# Interface mutations in a nanobody against UPF0102 protein XD89_0222

## Target and site

The target is UPF0102 protein XD89_0222 from Chloroflexota, a member of a protein family whose name marks it as functionally uncharacterized. The chain shown may be one domain of the full protein.

Target sequence: MAHGYRKTLGDWGEQAASTYLEKLGYEIIARNFHTRHGELDLIAMKDKCLCFIEVKTRSNHAYGLGEEAITAKKLQAMLASIAVYLESLGNEAPIEWQIDAVIVEGYKGDPAPMILHFENIGEDAL

The binder is a nanobody of 114 residues, a single antibody domain with three variable loops, CDR1 to CDR3.

Starting design: QVQLVETGGGLVQPGGSLRLSCTASGFTFRGAMMTWYRQAPGKQRELVAVIIVLFGKTNYTDSVRGRFTISRDNTKNMVYLQMNSLKPEDTAVYYCNVWGNSSWGQGTQVTVSS

Structure prediction before any mutation:
Amino acid sequence: MAHGYRKTLGDWGEQAASTYLEKLGYEIIARNFHTRHGELDLIAMKDKCLCFIEVKTRSNHAYGLGEEAITAKKLQAMLASIAVYLESLGNEAPIEWQIDAVIVEGYKGDPAPMILHFENIGEDAL
Amino acid sequence: QVQLVETGGGLVQPGGSLRLSCTASGFTFRGAMMTWYRQAPGKQRELVAVIIVLFGKTNYTDSVRGRFTISRDNTKNMVYLQMNSLKPEDTAVYYCNVWGNSSWGQGTQVTVSS
Repeated sequence: MAHGYRKTLGDWGEQAASTYLEKLGYEIIARNFHTRHGELDLIAMKDKCLCFIEVKTRSNHAYGLGEEAITAKKLQAMLASIAVYLESLGNEAPIEWQIDAVIVEGYKGDPAPMILHFENIGEDAL
Repeated sequence: QVQLVETGGGLVQPGGSLRLSCTASGFTFRGAMMTWYRQAPGKQRELVAVIIVLFGKTNYTDSVRGRFTISRDNTKNMVYLQMNSLKPEDTAVYYCNVWGNSSWGQGTQVTVSS
């Protein structure tokens, strides 16, 4: 029950983030890209820059349902998965890429969730 | 056990400034996303500002953007909220928290009145 709700809320949050990004001119290339190092939530493109987006969703209606923070361990796992993705593109890999975070706060089906977009969060770690 | 202690609130005139502090313990600070929320009387608690501690990246709700600045001190495990150009509608109890934690501190009262 609690696991199913948390996955459903996370799926809603990723969709809300996707919709938000599309309105800003991003093209969503992939969702939930899996590697042996973990999962990349969203992969999007804007202005020839490939954006790897971690989505964090928090319910404003239920106690104890917050998602995990963005940790150094999570970021290292993302970098490993990004390397896998970029290798799969070969010579077609874009020159520019970055890691973003999108924070979504609301409830499943919320027509106006609060969304905060953090661009290029990994620039100092690269 | 996550522990969060907010300080620095007070009474201030419109247009004034305050700096709130949050002492945090019981989790790995460097890997955290730290937040400030506020709750005005009769209203739901709302997010004000976020900082991704590892990178120092920040974001804000529209109502405070340009007036409030969230920052951190990694050596002291502290988060701050510098509040400038305060308005009566900023009157609230302010809470810090770490993303993912469901428990709240006592908060610190900010009152902006002429």

Both chains are numbered sequentially as shown, so binder positions do not follow an antibody numbering scheme. All structures and rankings here are computed, not measured; whether any of these designs binds in reality is unknown.

The site on the target combines a greasy surface with polar and charged edges. Strand residues Ile103, Met114, Leu116 and Phe118 supply much of the hydrophobic area, and Ala72 and Leu75 add to it from a helix. Lys56, Arg58 and Glu105 bring charge, while loops contribute Tyr63, Gly64, Glu67, Ala69, Ile121 and Ala125.

In the starting design, binder CDR2 covers the greasy part. Val50, Ile52 and Asn59 meet target Phe118, Leu54 meets Ala72, and Phe55 sits among Leu75, Ile121, Gly122 and Ala125. Binder Trp99, in CDR3, lies over target Lys56, Arg58 and Ile103. Framework residue Tyr37 hydrogen-bonds to target Glu105.

Each design below is compared with the parent, meaning the best-ranked design up to that point.

## W99F

W99F, a single mutation in CDR3, ranks lower than the parent. In the parent, binder Trp99 lies against target Lys56, Arg58 and Ile103, and its side chain hydrogen-bonds to the backbone of Glu67. Phenylalanine is aromatic but smaller, and it has no N–H group to offer, so the loss probably reflects that missing polar contact. The model does not place Phe99 reliably. The starting design remains the parent.

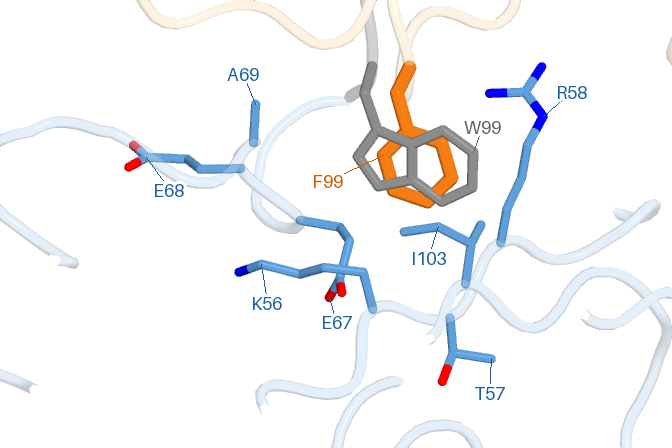
Close-up of W99F, with the old side chain in gray, the new one in orange and target residues, including Lys56, Arg58, Glu67 and Ile103, in blue. Only one of the repeated predictions is pictured each time, with dashes for its possible hydrogen bonds; the text counts only contacts that most of the models share.

## T28D

T28D, in CDR1, is predicted to bind better than the parent and replaces it. The mutation swaps a small neutral side chain for a negatively charged one. Neither Thr28 nor Asp28 makes a steady contact with the target, so the contacts do not explain the gain.

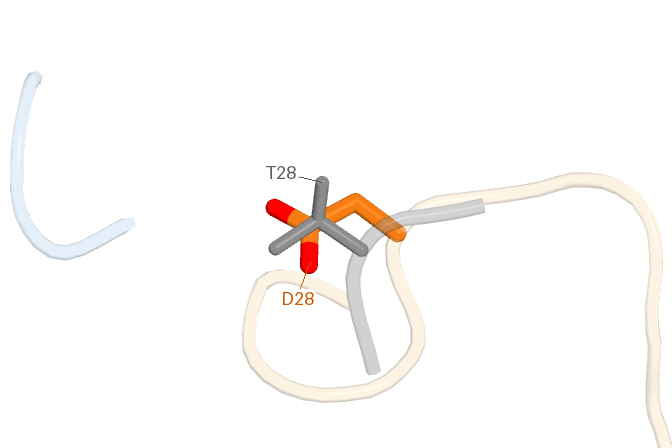
Close-up of T28D, where no target residue is close enough to be drawn.

## N59S

N59S, in CDR2, gives a predicted loss. Asn59 in the parent rests against target Leu116 and Phe118, and its side chain hydrogen-bonds to the backbone of His117. Ser59 keeps all three interactions in the model. Elsewhere, binder Leu47 gains contact with Leu116 while binder Met33 loses Lys56. Serine is shorter than asparagine and may fill the space less well, though the listed contacts do not settle the matter. The T28D design stays the parent.

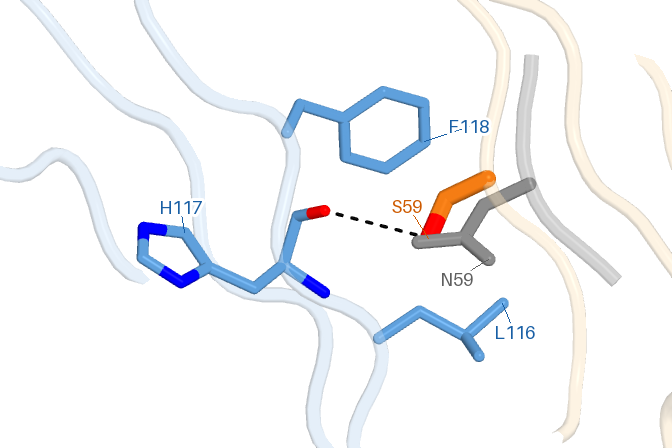
Close-up of N59S beside target residues Leu116, His117 and Phe118.

## I52E, G100A and S102T

The triple mutant I52E, G100A, S102T ranks far lower than the parent. Binder Ile52, in CDR2, sits against target Phe118. In CDR3, Gly100 only grazes Arg58, Gly64 and Gly66, and Ser102 rests on Tyr63. None of the three new side chains is placed reliably. A charged glutamate is a poor match for the greasy surface around Phe118, which may account for part of the loss, but the three mutations cannot be separated. The parent is unchanged.

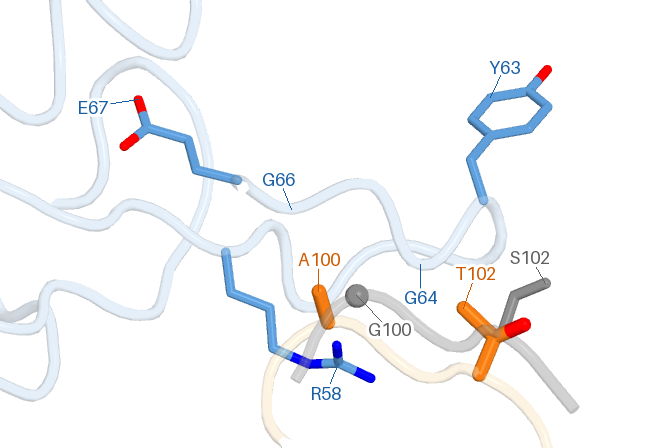
Close-up of G100A and S102T near target residues Arg58, Tyr63, Gly64, Gly66 and Glu67.

## K57P

K57P, in CDR2, is predicted to bind much more weakly than the parent, which is kept. The parent's Lys57 lies along target Ile121, using the carbon chain beneath its charged end. Proline is shorter, carries no charge and restricts the backbone, so it may disturb the loop as well as remove the lysine contact. The model gives no dependable position for Pro57 to test that idea.

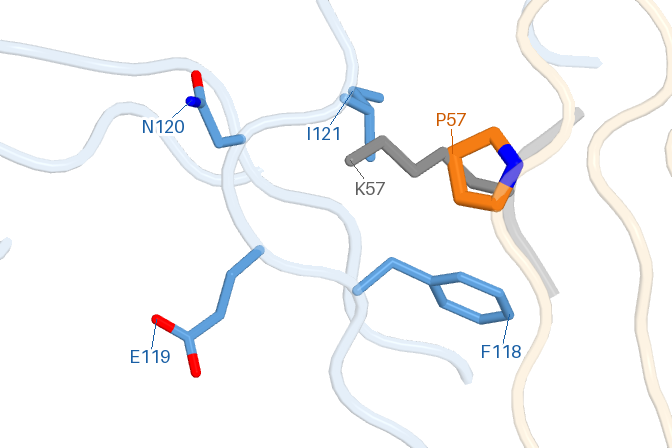
Close-up of K57P near target residues Phe118, Glu119, Asn120 and Ile121.

## G31T, F55Y and G100L

G31T, F55Y and G100L together rank lower than the parent. In CDR1, Gly31 brushes target Ala69, Ile70 and Thr71; Thr31 brushes only Ala69. In CDR2, Phe55 touches Leu75, Ile121, Gly122 and Ala125, whereas Tyr55 keeps just Leu75 and Ala125. In CDR3, Leu100 gains contact with Gly66, Glu67 and Glu68, but Met33 and Trp99 both lose Lys56, and Trp99 also loses Thr57. The bulkier residue at 100 may shift its neighbors, although no single mutation can be blamed. The parent carries on.

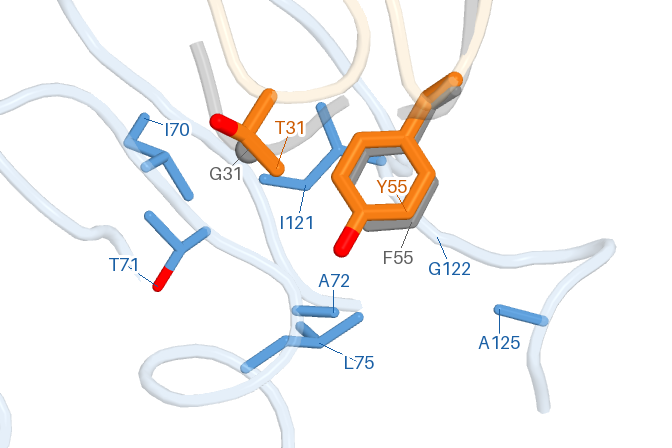
Close-up of F55Y and G31T with target residues Ile70, Thr71, Leu75, Ile121 and Ala125 among those drawn.

## N59A

N59A brings a predicted loss, and the parent stays in place. Alanine cannot form the side-chain hydrogen bond that Asn59 makes to the backbone of target His117, and it has less surface to set against Leu116 and Phe118. Losing both is a reasonable explanation, but the position of Ala59 is not modelled with confidence.

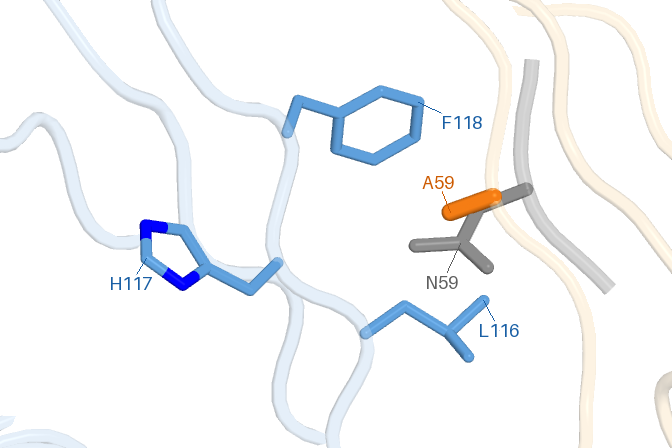
Close-up of N59A beside target residues Leu116, His117 and Phe118.

## A32D, T58S and S102D

The combination A32D, T58S, S102D is predicted to bind more tightly than the parent and takes its place. Two of the sites change little in contact: residue 32, in CDR1, grazes target Ala69 before and after, and residue 58, in CDR2, does the same with Phe118. At position 102, in CDR3, Ser102 rests only on Tyr63. Asp102 keeps that contact, adds Gly64 and hydrogen-bonds through its side chain to the Gly64 backbone. This new bond may help, but the gain belongs to the three mutations jointly.

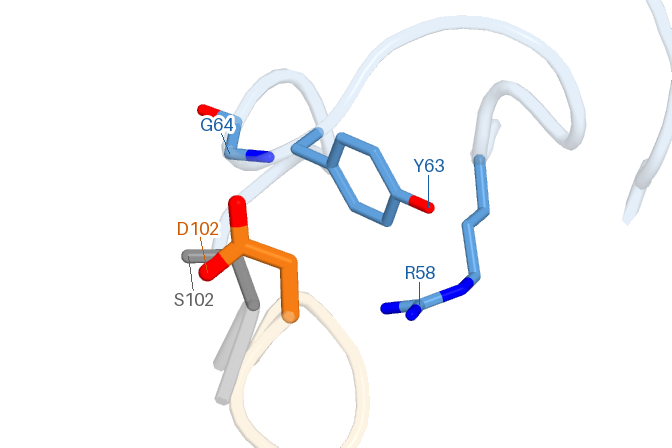
Close-up of S102D near target residues Arg58, Tyr63 and Gly64.

## D32A, I52L and W99F

D32A, I52L and W99F together rank far lower than the parent, which is retained. The contacts look largely intact. Ala32 still grazes target Ala69, Leu52 touches Ile121 as well as Phe118, and Phe99 keeps Lys56, Thr57, Arg58 and Ile103. Binder Lys57 even gains a hydrogen bond to the backbone of Asn120. Nothing in this list explains so large a loss, and the combination does not show which mutation causes it.

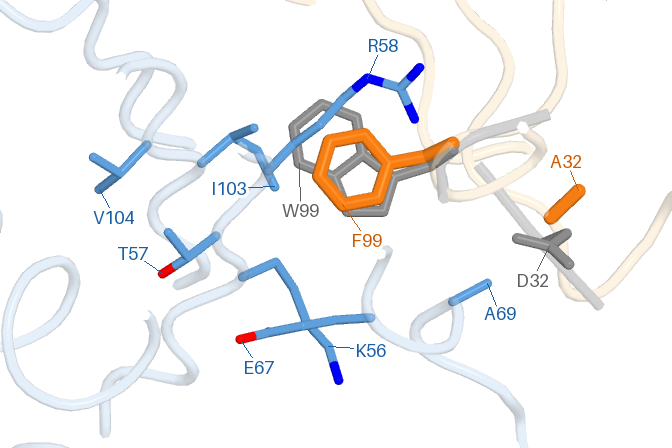
Close-up of W99F and D32A, with target residues Lys56, Arg58, Glu67, Ala69 and Ile103 among those drawn.

## D28T, S58T and D102S

D28T, S58T and D102S restore three starting residues while Asp32 remains, and the result is predicted to bind worse than the parent. Position 28 has no steady target contact in either form, and position 58 grazes target Phe118 in both. Ser102, however, loses Tyr63 and the hydrogen bond to the Gly64 backbone, keeping only a slight touch on Gly64. Lys57 gains contact with Phe118. The shorter, uncharged serine may contribute to the loss, but its share is unknown. The parent stands.

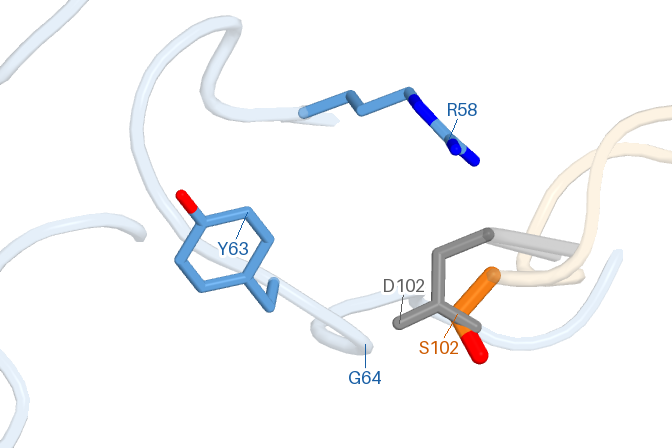
Close-up of D102S near target residues Arg58, Tyr63 and Gly64.

## W99F alone in the current parent

W99F, now a single mutation in the newer parent, ranks lower. Trp99 touches target Lys56, Thr57, Arg58 and Ile103; Phe99 keeps only Arg58 and Ile103. The smaller ring likely covers less of the strand. New contacts elsewhere, a Tyr37 hydrogen bond to Arg58 and Leu54 against Thr71, do not make up for it in the ranking. The parent does not change.

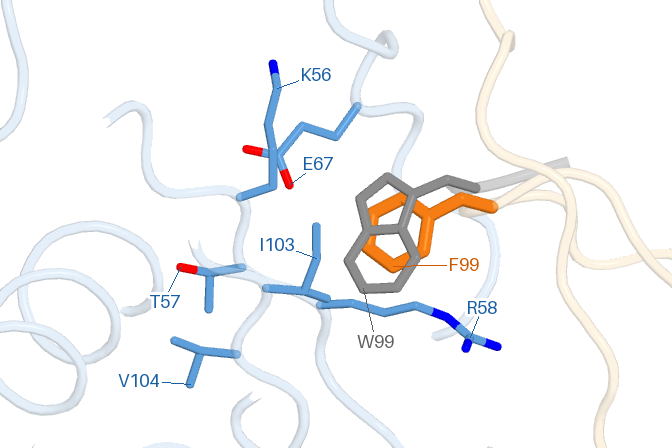
Close-up of W99F in the newer parent, with target residues Lys56, Thr57, Arg58, Glu67 and Ile103 among those drawn.

## D32Y

D32Y is predicted to bind more weakly than the parent, so Asp32 is kept. Tyr32 reaches target Leu65 and Glu68, where Asp32 only grazes Ala69. Nearby, binder Val2 meets Leu65, the backbones of Gly31 and target Ala69 form a hydrogen bond, and Leu54 meets Thr71. CDR3 pays for this: the Asn101 backbone loses its hydrogen bond to Arg58, and Asp102 loses both Tyr63 and its bond to the Gly64 backbone. The large tyrosine may gain its own contacts at the expense of that loop.

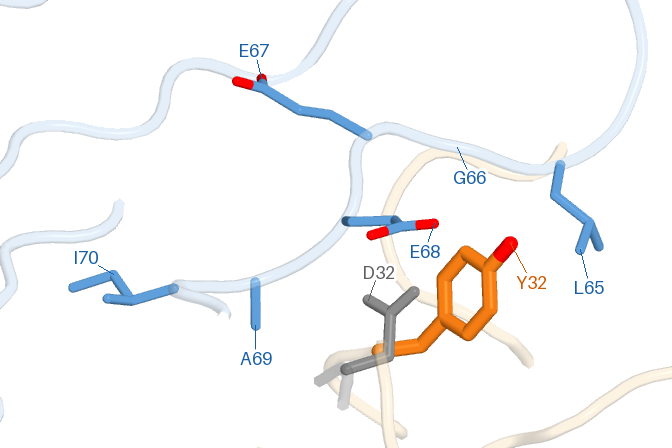
Close-up of D32Y near target residues Leu65, Glu67, Glu68 and Ala69.

## G31A, F55M and N59V

G31A, F55M and N59V together produce a large predicted loss, and the parent is kept. Gly31 grazes target Ala69, Ile70 and Thr71, Phe55 covers Leu75, Ile121 and Ala125, and Asn59 holds the His117 backbone while touching Leu116 and Phe118. None of the replacements has a reliable position. Valine cannot make the hydrogen bond of Asn59, a plausible part of the problem, but the mutations are not separated here.

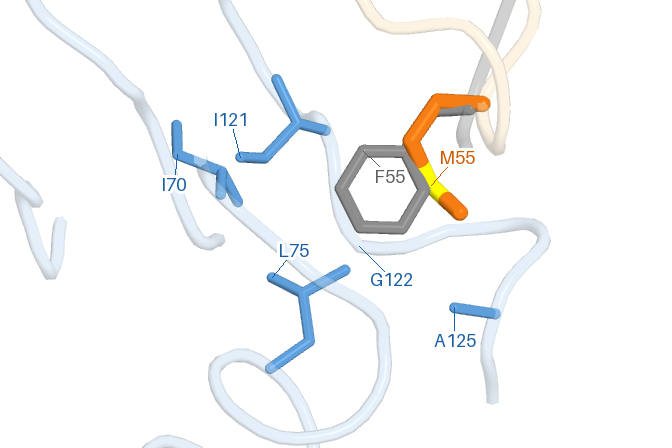
Close-up of F55M in the triple mutant, with target residues Leu75, Ile121 and Ala125 among those drawn.

## F55M

F55M alone ranks level with the parent and does not replace it. Met55 retains target Leu75 and Ile121 but gives up Ala125. Methionine is flexible and hydrophobic, so it can probably stand in for most of the greasy surface that the phenylalanine ring provides.

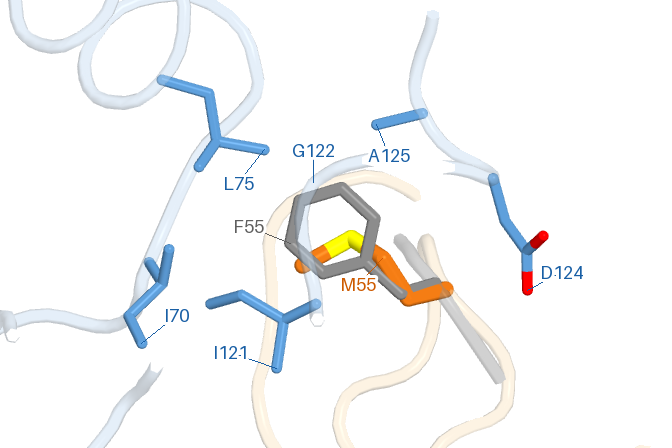
Close-up of F55M as a single mutation, with target residues Leu75, Ile121 and Ala125 among those drawn.

## G31N, N59L and N101D

The G31N, N59L, N101D design ranks far lower than the parent, which remains in use. Gly31 makes only light contact with the target, Asn59 bonds to the His117 backbone, and Asn101 uses its own backbone to hydrogen-bond to Arg58. No new side chain is placed with confidence. Leucine at 59 has no polar group to replace the asparagine's bond, which may matter, but blame cannot be divided among the three.

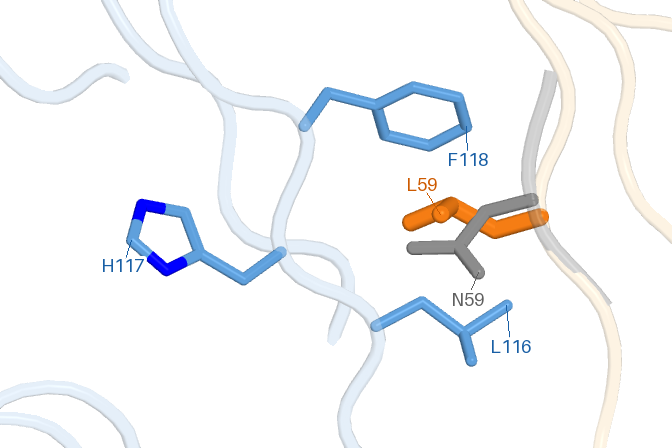
Close-up of N59L beside target residues Leu116, His117 and Phe118.

## N59I, W99L and D102S

N59I, W99L and D102S together are predicted to bind far worse than the parent, so it is retained. The parent residues supply the bond to the His117 backbone, the broad Trp99 contact with Lys56, Thr57, Arg58 and Ile103, and the Asp102 bond to the Gly64 backbone. Isoleucine and leucine cannot make side-chain hydrogen bonds, and leucine has no aromatic ring. Those losses may add up, though the new positions are not modelled reliably.

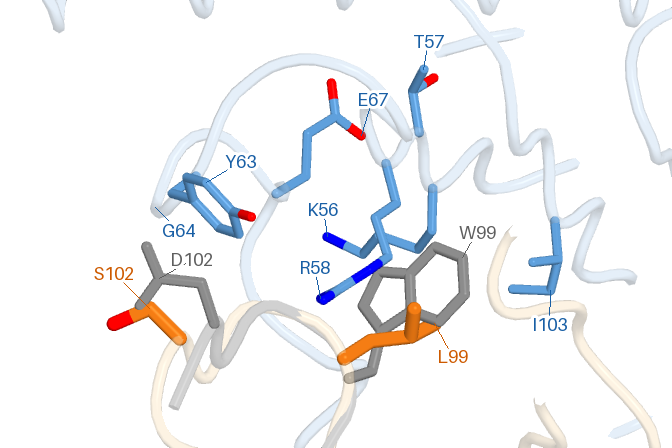
Close-up of W99L and D102S laid onto the earlier design's pose, with target residues Lys56, Arg58, Tyr63, Gly64 and Ile103 among those drawn.

## I52Q, V98E and N101K

I52Q, V98E and N101K give a design that ranks lower than the parent. Gln52 only skims target Ala101, Ile103 and Phe118, where Ile52 sits firmly on Phe118. Glu98 grazes Arg58 much as Val98 does, and the Lys101 backbone keeps its hydrogen bond to Arg58. Tyr37 gains Arg58 and Tyr63, and Leu54 gains Thr71, while Met33 loses Lys56, Trp99 loses Thr57 and Asp102 loses its bond to Gly64. Polar glutamine may suit the greasy patch poorly, but its effect is not isolated. The parent is unchanged.

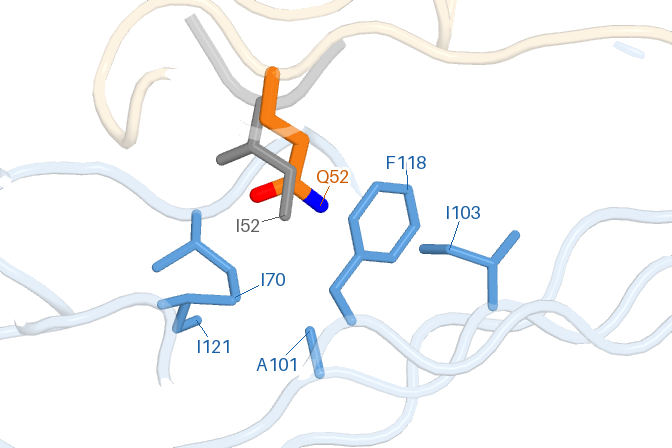
Close-up of I52Q near target residues Ala101, Ile103, Phe118 and Ile121.

## I52L

I52L, as a single mutation, is predicted to bind better than the parent and becomes the new one. Leu52 keeps the contact with target Phe118. Tyr37 gains a hydrogen bond to Arg58 and contact with Tyr63, and Leu54 gains Thr71; Asp102 gives up Gly64 but stays on Tyr63. Leucine is as hydrophobic and as large as isoleucine but branches differently, which may improve the local fit. The gains elsewhere cannot be the whole reason, since the lower-ranking I52Q, V98E, N101K design shows them too.

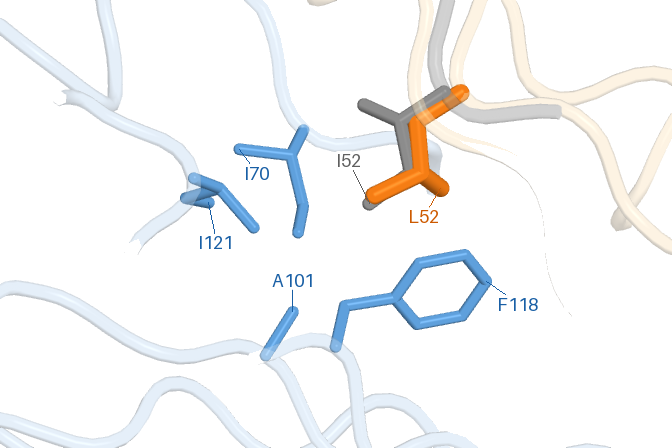
Close-up of I52L near target residues Ile70, Ala101, Phe118 and Ile121.

## The best-ranked design

The I52L design is the best overall. It carries T28D, A32D, I52L, T58S and S102D, and ranks far higher than the starting design.

Final design: QVQLVETGGGLVQPGGSLRLSCTASGFDFRGDMMTWYRQAPGKQRELVAVILVLFGKSNYTDSVRGRFTISRDNTKNMVYLQMNSLKPEDTAVYYCNVWGNDSWGQGTQVTVSS

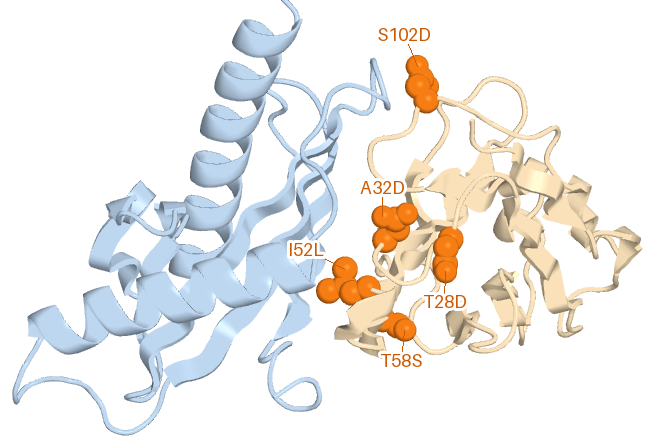
The whole final complex, with the target in pale blue, the binder in pale orange and the side chains that differ from the start as orange spheres.

Its modelled interface, held with moderate confidence, keeps the CDR2 contacts with the greasy surface and Trp99 over the strand. Trp99 also hydrogen-bonds to the backbone of target Glu67. Around target Tyr63 gather binder Tyr37, Arg45, Asp102 and Trp104, while Asn97 and the backbone of Asn101 hydrogen-bond to Arg58.

## What this target wants from a binder

The predictions favor a hydrophobic CDR2 against target Phe118, Leu75 and Ile121. At position 52, leucine ranks above isoleucine when tested alone; glutamate and glutamine appear only in lower-ranking combinations, so the case against polar residues there is suggestive. Position 55 wants greasy bulk, with phenylalanine and methionine about equal. Lysine suits position 57, and proline there is strongly disfavored.

Position 59 favors asparagine, which combines contact with Leu116 and Phe118 and a hydrogen bond to the His117 backbone. Serine and alanine both rank lower alone, so keeping that bond in the model is not enough. Valine, leucine and isoleucine fare badly, but only in combinations.

At position 99, the predictions favor tryptophan, a broad aromatic side chain that can also hydrogen-bond. Phenylalanine alone ranks lower in two different parents, and leucine occurs only in a poor combination.

Aspartate at 28 is favored by a direct comparison, though without a contact to explain it. Aspartate at 102 offers a plausible link to Tyr63 and Gly64, but its benefit is never isolated. At 32, aspartate ranks above tyrosine, while its advantage over alanine is seen only in combinations. Changes to Gly31, Gly100 and Asn101 likewise occur only in lower-ranking combinations, which makes caution sensible there but proves no single fault.